User: An arginine on a helix of my target, a GIY-YIG domain-containing protein from Firmicutes bacterium HGW-Firmicutes-9, meets both chains of an antibody Fv. What surrounds it?

Target: MKPQNKKDLITAYKQRAQIGGIYAVTNTQTGKSLVLASADIGGIRKRYEFSVLTGGCFHPKLQQDANQFGSGAFSFAVLEEMEKKATQTDREFMDDLEVLLSLWLEKYDPATLY

Starting Fv: VH: QVQLQESGAEVMKPGASVKISCKATGYISTESYWEWVKQRPGHGLEWIGEISDQGGPTYYNEKFKGKATFTADTSSNTAYMQLSSLTSEDSAVYYCARREFLSDYWGQGTTLTVSS VL: DIELTQSPATLSVTPGDSVSLSCRASQSVKNKLHWYQQKSHESPRLLIKYTNILQSGIPSRFSGSGSGTDFTLSINSVETEDFGMYFCQQTVGDTSTFGGGTKLEIK

Structure prediction before any mutation:
Amino acid sequence: MKPQNKKDLITAYKQRAQIGGIYAVTNTQTGKSLVLASADIGGIRKRYEFSVLTGGCFHPKLQQDANQFGSGAFSFAVLEEMEKKATQTDREFMDDLEVLLSLWLEKYDPATLY
Amino acid sequence: QVQLQESGAEVMKPGASVKISCKATGYISTESYWEWVKQRPGHGLEWIGEISDQGGPTYYNEKFKGKATFTADTSSNTAYMQLSSLTSEDSAVYYCARREFLSDYWGQGTTLTVSS
Amino acid sequence: DIELTQSPATLSVTPGDSVSLSCRASQSVKNKLHWYQQKSHESPRLLIKYTNILQSGIPSRFSGSGSGTDFTLSINSVETEDFGMYFCQQTVGDTSTFGGGTKLEIK
């Protein structure tokens, strides 16, 4: 099926999926990871990339190691994506992400988490 | 890591309005929301509603529609609840809470006394 | 309009006892049932989220179970610091409610 007019194209644009997920920022020197959730995984990736570009620190829990090893010592990885359903409220989506985050954290040795 | 500080205790007359503030300090997540809770002596906790951090919807318990109004100032990390047309039934401790991923922060409570 | 009914209203126990606190919902809340402790003159403290996810810093003697409409908070071997009020909260949908609470007191 193809768009019939400008209204169809605008409707398709407005219906683009919101993608959240679980991600990890890992100190490549120590193997220690900070594992977090976001309702906008693309946005959080851009924020991470900006912190590296400017030499800043992405998250306060990383500050001591950023000082010791440099901001370039970290890597960013998306562990799992989750699409927000059109029928979900923002709170319902955040709740689902929170449960997913807790399941991912169970997979880590606590000694290897920030 | 995050601390919430509510405004101080208030003594008000019936019919007045009051605005309670809740200021967050520390590392503030951009993906969170505020909740407001009422507790009268002997009555447990009562959910008043929630306001999303910037750009999201506000929800009220039907019982408090017209009574409570939420606002937030993202530049100061402060949430506000205004209570209008006060009666003695509004005398209570009011808590703010901030919900972040796997983190839950509560203010110390604001005591409101409405007396004639 | 989901009503949460907590029982019993008061539970008197001796330290060392194991106890269960009930929260029953008037309709399904799926797994979106959370438990709080509130000690005298303190703010509520989140113990368990989503039925059974123990929060950081909460002792492992606390656990949660249930689904749908029937939920339980269990305390294995009650300690003196555990006495106080316990509330359940549901967060399904656009609004939220708390249960009426259970007072855990020393016998």

Model: Numbering sequentially along each chain, that is target Arg91. It pairs with heavy Glu50, rests against heavy Tyr33 and hydrogen-bonds to the CDR-L3 backbone. Nearby, heavy Phe101 covers target Met94 and Leu97. All structures and binding changes here are predictions, not measurements.

User: For the first trial, how does light N31Y/T91S/D94N compare with the start in affinity?

Model: It is predicted to outperform it, and becomes the baseline. In CDR-L1, Asn31 only grazes target Val99, whereas Tyr31 lies against it and hydrogen-bonds to target Asp96. That longer reach may outweigh the backbone bonds to target Arg91 lost with the other swaps, though none is tested alone.

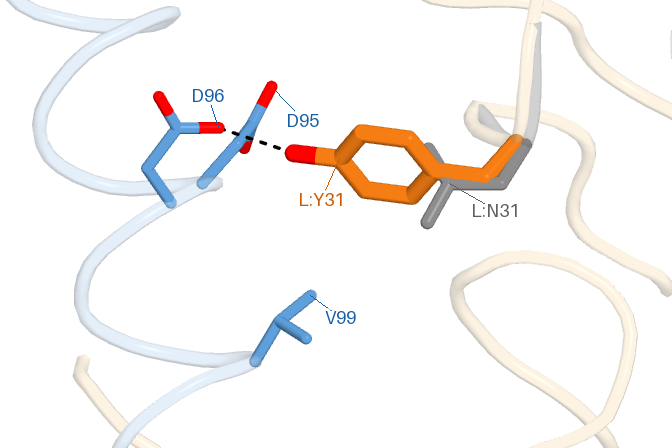
Light N31Y near target Asp95, Asp96 and Val99, with the old side chain gray, the new orange and the target blue. These views use one predicted model apiece and draw its polar contacts as dashes; the description keeps to bonds found in a majority of the models.

User: Is heavy Q54L/L102E an improvement or a regression?

Model: A predicted improvement, and the new baseline. In CDR-H2, Leu54 meets target Asp90 and Met94, where glutamine has no lasting contact. In CDR-H3, position 102 leaves target Glu98 and Leu101 for Leu36, a hydrogen bond with His59 and a salt bridge with Lys61. Both nonpolar burial and polar pairing could contribute.

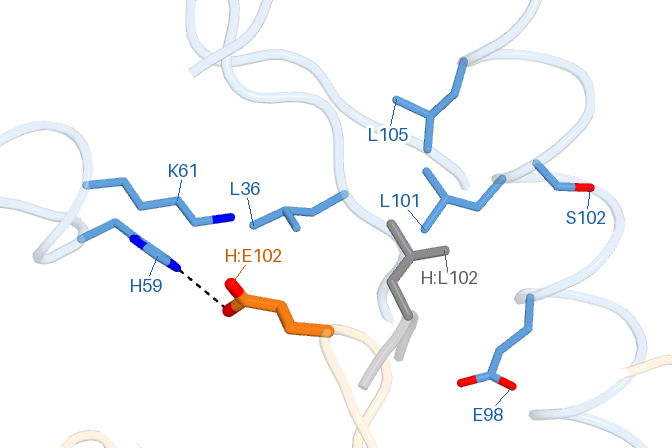
Heavy L102E with target Leu36, His59, Lys61, Glu98 and Leu101.

User: I'm thinking about heavy P57Q with light V92L. Worth it?

Model: Not for binding; no change is expected, so the baseline stays. Heavy 57 remains off the target, and light 92 skims target Arg91 either way.

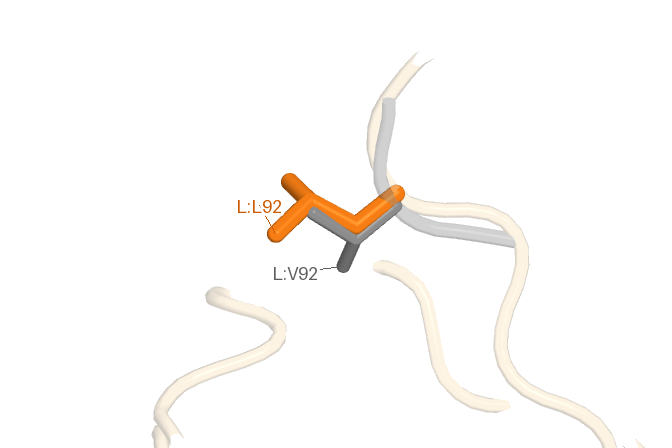
Light V92L, with no target residue close enough to draw.

User: How does heavy E31D/Y59D with light K49R compare?

Model: It closely matches the baseline in predicted affinity and is not kept. Heavy Asp31 still hydrogen-bonds to target Ser38 and Ala39, though not Asp40, and light Arg49 retains the salt bridge to target Glu98. Conserving those charges probably helps. Heavy Asp59 loses tyrosine's contact with target Thr89.

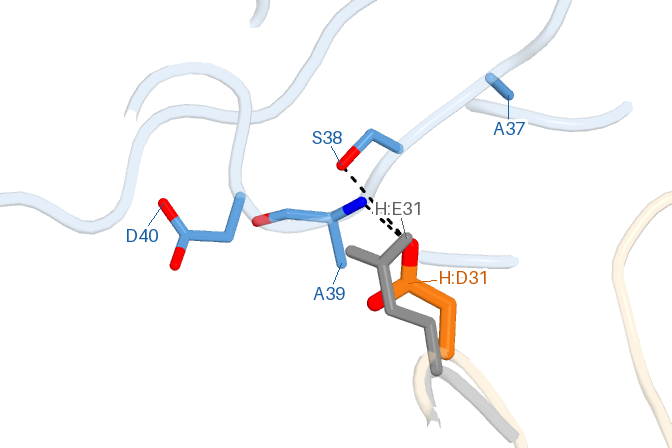
Heavy E31D beside target Ala37, Ser38, Ala39 and Asp40.

User: Heavy Y33T/P57Q with light N94D: improvement or regression?

Model: A predicted regression, so it is dropped. In CDR-H1, Tyr33 lies against target Arg91 and Met94, and the smaller threonine reaches neither. That seems the likeliest cause, since the other swaps alter only glancing contacts.

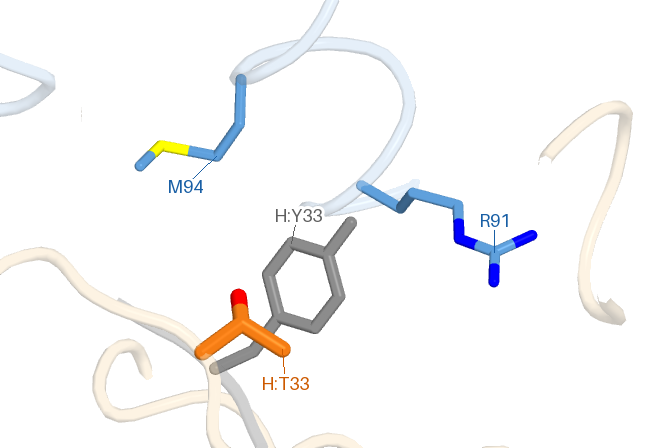
Heavy Y33T with target Arg91 and Met94.

User: Is heavy E100D with light T95S worth making?

Model: Not for affinity, which is expected to hold level; the baseline stands. Either acid at heavy 100 only brushes target Glu98, and light Ser95 preserves threonine's backbone bond to target Arg91.

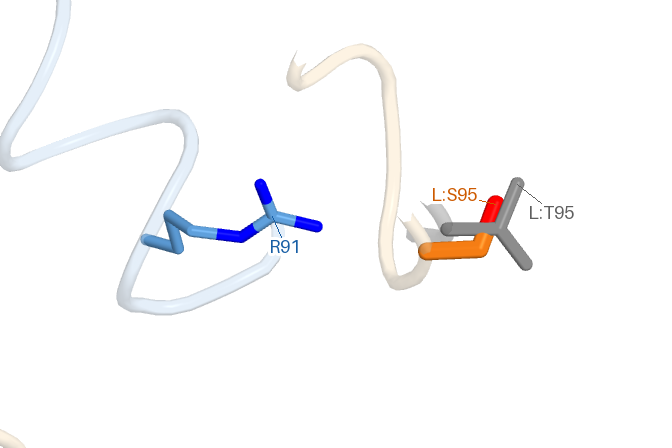
Light T95S beside target Arg91.

User: How does heavy S103G with light I53N/L54R measure up?

Model: It is predicted to outperform the baseline and replaces it. The contacts do not clearly explain why. Heavy 103 and light 54 stay off the target, and light Asn53 touches target Ser102 less than isoleucine does. Elsewhere, heavy Ser52 settles against target Asp90, while heavy Glu102 loses its salt bridge to target Lys61.

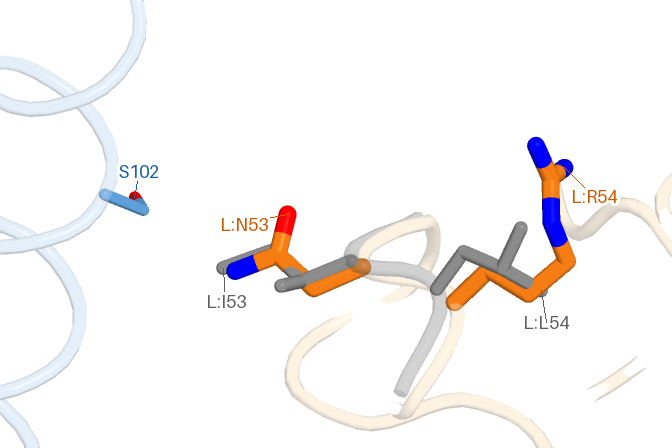
Light I53N/L54R with target Ser102.

User: Is heavy G56Y with light G93T/T95Y a step forward or back?

Model: Back, by prediction, so it is set aside. Backbone hydrogen bonds disappear between heavy 56 and target Asp90, light 93 and target Glu92, and light 95 and target Arg91. Bulkier side chains may keep these loops from fitting closely, although heavy Tyr56 does touch Asp90.

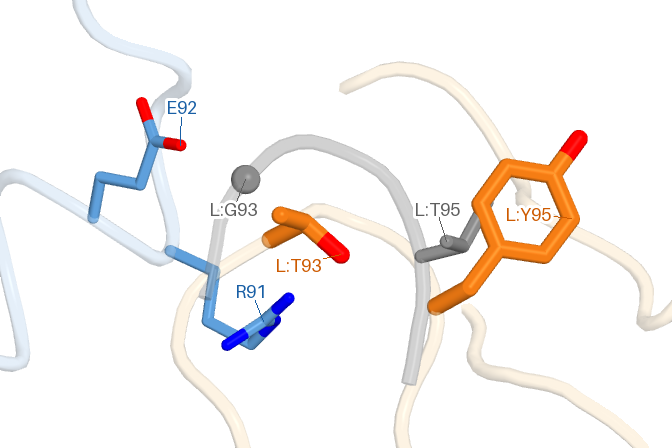
Light G93T/T95Y with target Arg91 and Glu92.

User: Would heavy E31R/Y33S with light Y50I pay off?

Model: Probably not; binding is predicted to fall sharply, and the baseline stays. Heavy Arg31 trades bonds to target Ser38 and Ala39 for Gln18 and a salt bridge with Asp40, but approaches the like-charged target Arg16. Heavy Ser33 loses the ring's packing, and light Ile50 cannot make tyrosine's hydrogen bonds to target Asp95 and Glu98. Any of these could hurt.

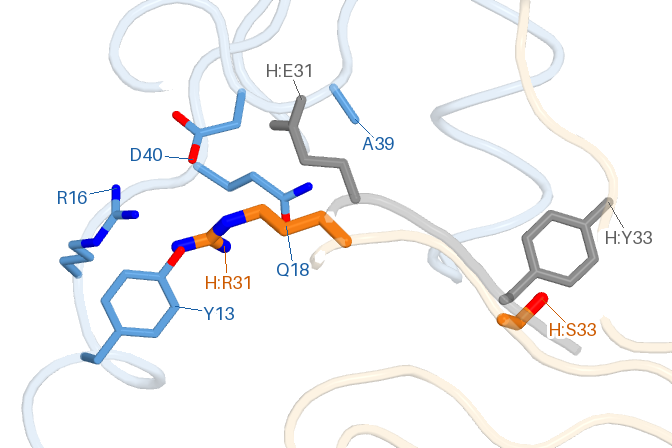
Heavy E31R/Y33S, with the old binder laid onto the new pose, near target Tyr13, Arg16, Gln18, Ala39 and Asp40.

User: Where does light Y31D/G93A stand against the baseline?

Model: It is a close match in modelled affinity and is not adopted. Light Asp31 gives up the bond to target Asp96, and light Ala93 the one to Glu92. Rearrangement may compensate: light Lys32 switches from target Asp95 to Asp96, and light Ser91 bonds to Asp95.

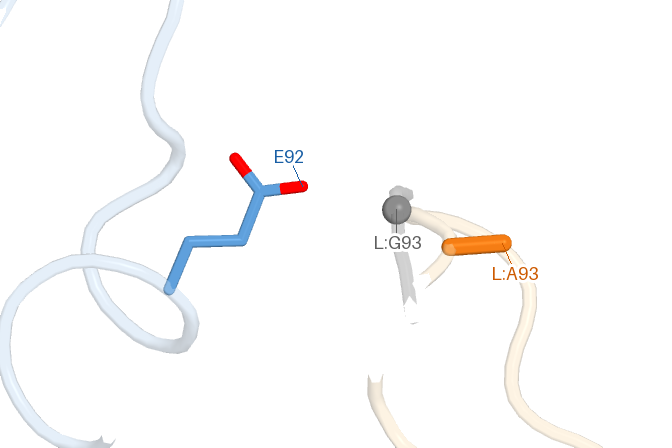
Light G93A beside target Glu92.

User: Does heavy T30H/E100Y with light G93H improve binding or weaken it?

Model: It weakens predicted binding and is discarded. Heavy 30 stays out of contact, while heavy Tyr100 gains packing along the target helix and a hydrogen bond to Asp95. However, light His93, heavy Glu31 and heavy Ser52 lose bonds to target Glu92, Asp40 and Asp90 respectively, and heavy Asp104 nears the like-charged target Glu98. Fitting the new rings may cost more than it returns.

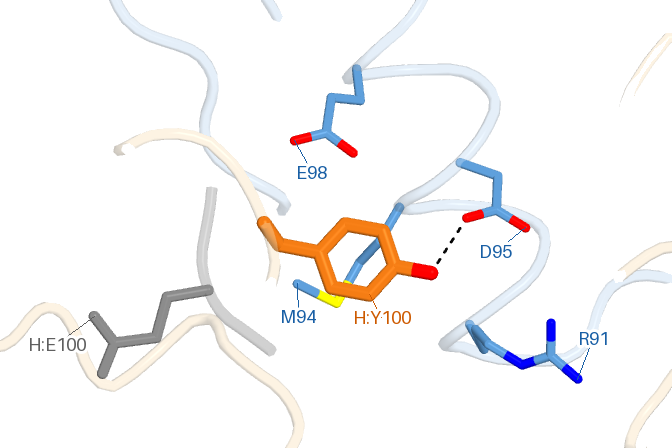
Heavy E100Y with target Arg91, Met94, Asp95 and Glu98.

User: I'm considering heavy Y59W with light G93S. Worthwhile?

Model: Probably not; weaker binding is expected, so the baseline holds. Heavy Trp59 loosens the contact with target Thr89, and light Ser93 loses the bond to target Glu92. The alanine trial tolerates that second loss, so likelier causes are the tryptophan or light Thr95 also losing its backbone bond to target Arg91.

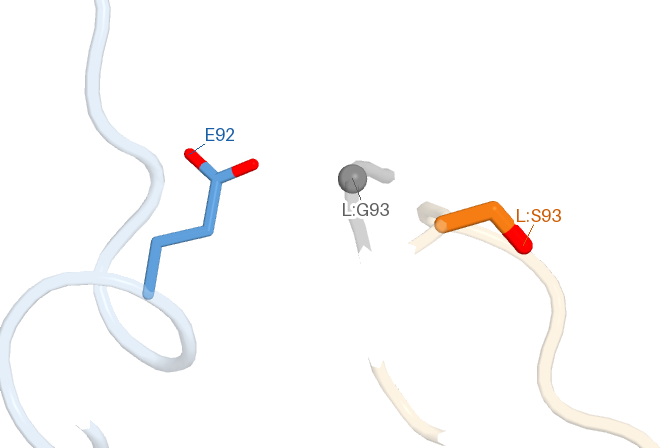
Light G93S beside target Glu92.

User: How does heavy E100L with light K32R/K49G compare?

Model: It falls far short in predicted affinity and is not kept. Light Gly49 removes a framework salt bridge to target Glu98, plausibly the main cost, even though heavy Arg99 picks up that acid. Light Arg32 still pairs with target Asp95 and adds Asp96, while heavy Leu100 loses only faint contacts.

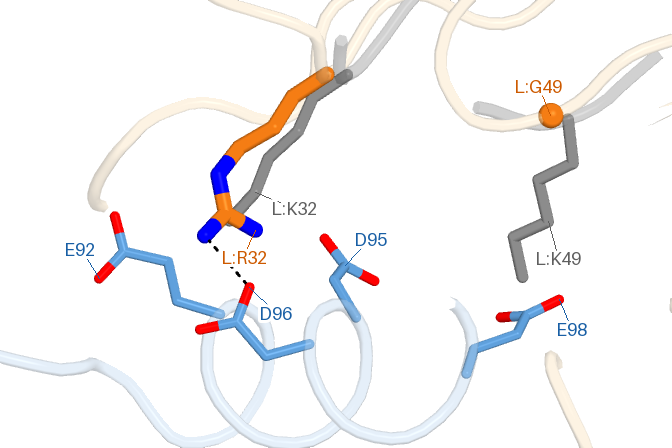
Light K32R/K49G with target Glu92, Asp95, Asp96 and Glu98.

User: Is heavy F101P with light N53D/T95N an improvement or a regression?

Model: A large predicted regression, leaving the baseline unchanged. Heavy Phe101 spans target Ala37 to Ala39 and the helix at Met94, Leu97 and Glu98. Proline hardly reaches the target and may also bend CDR-H3. Light Asn95 loses the backbone bond to target Arg91, so the cost may be shared; light 53 remains peripheral.

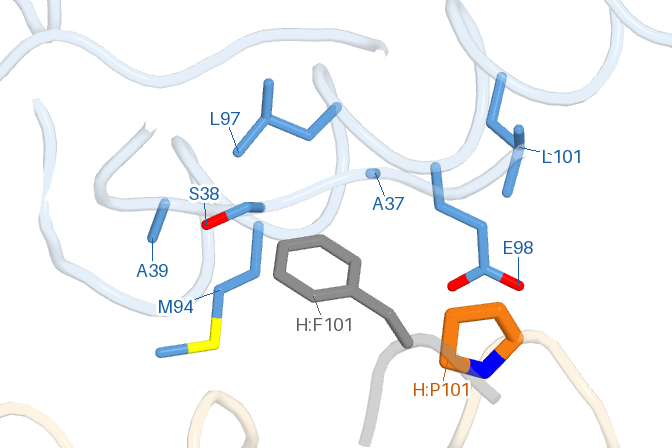
Heavy F101P with target Ala37 to Ala39, Met94, Leu97, Glu98 and Leu101.

User: Is heavy R99I with light S91G worth a trial?

Model: Probably not; binding is predicted to fall, so neither swap is kept. Light Gly91 loses serine's packing and backbone bond with target Arg91, perhaps through added flexibility. Heavy Arg99 only grazes target Met94, but replacing it removes a positive charge near an acidic helix.

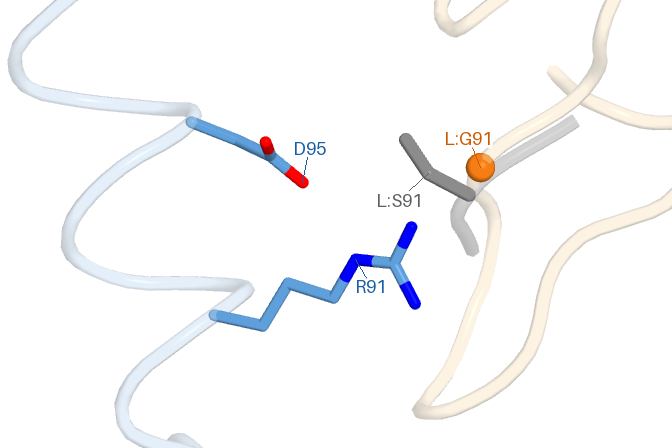
Light S91G with target Arg91 and Asp95.

User: Which design comes out best, and what does this target want?

Model: The best carries heavy Q54L/L102E/S103G and light N31Y/I53N/L54R/T91S/D94N. It is predicted to bind far better than the start, with a confidently modelled interface.

Final Fv: VH: QVQLQESGAEVMKPGASVKISCKATGYISTESYWEWVKQRPGHGLEWIGEISDLGGPTYYNEKFKGKATFTADTSSNTAYMQLSSLTSEDSAVYYCARREFEGDYWGQGTTLTVSS VL: DIELTQSPATLSVTPGDSVSLSCRASQSVKYKLHWYQQKSHESPRLLIKYTNNRQSGIPSRFSGSGSGTDFTLSINSVETEDFGMYFCQQSVGNTSTFGGGTKLEIK

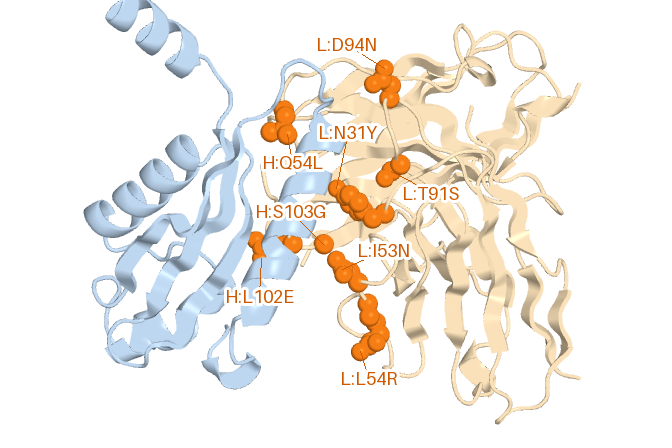
The whole final complex, with the target pale blue, the binder pale orange and side chains that differ from the start as orange spheres.

Because the swaps come in groups, individual roles are inferred. The predictions favor aromatic side chains at heavy 33 and 101, plus leucine at heavy 54, around target Met94. They favor meeting target Asp95 and Glu98 with positive charges at light 32 and 49 and a hydrogen-bonding tyrosine at light 50. Light Tyr31 adds a bond to target Asp96 but appears replaceable.

Target Arg91 is best served by heavy Glu50 and a close-fitting CDR-L3 backbone, with serine at light 91, glycine or alanine at 93, and threonine or serine at 95. Acids at heavy 31 and 102 suit target Ser38 and His59 respectively.

The predictions disfavor designs that strip the rings from heavy 33, heavy 101 or light 50, remove the charge at light 49 or heavy 99, or crowd heavy 56, heavy 100 or light 93 and 95 with bulky side chains.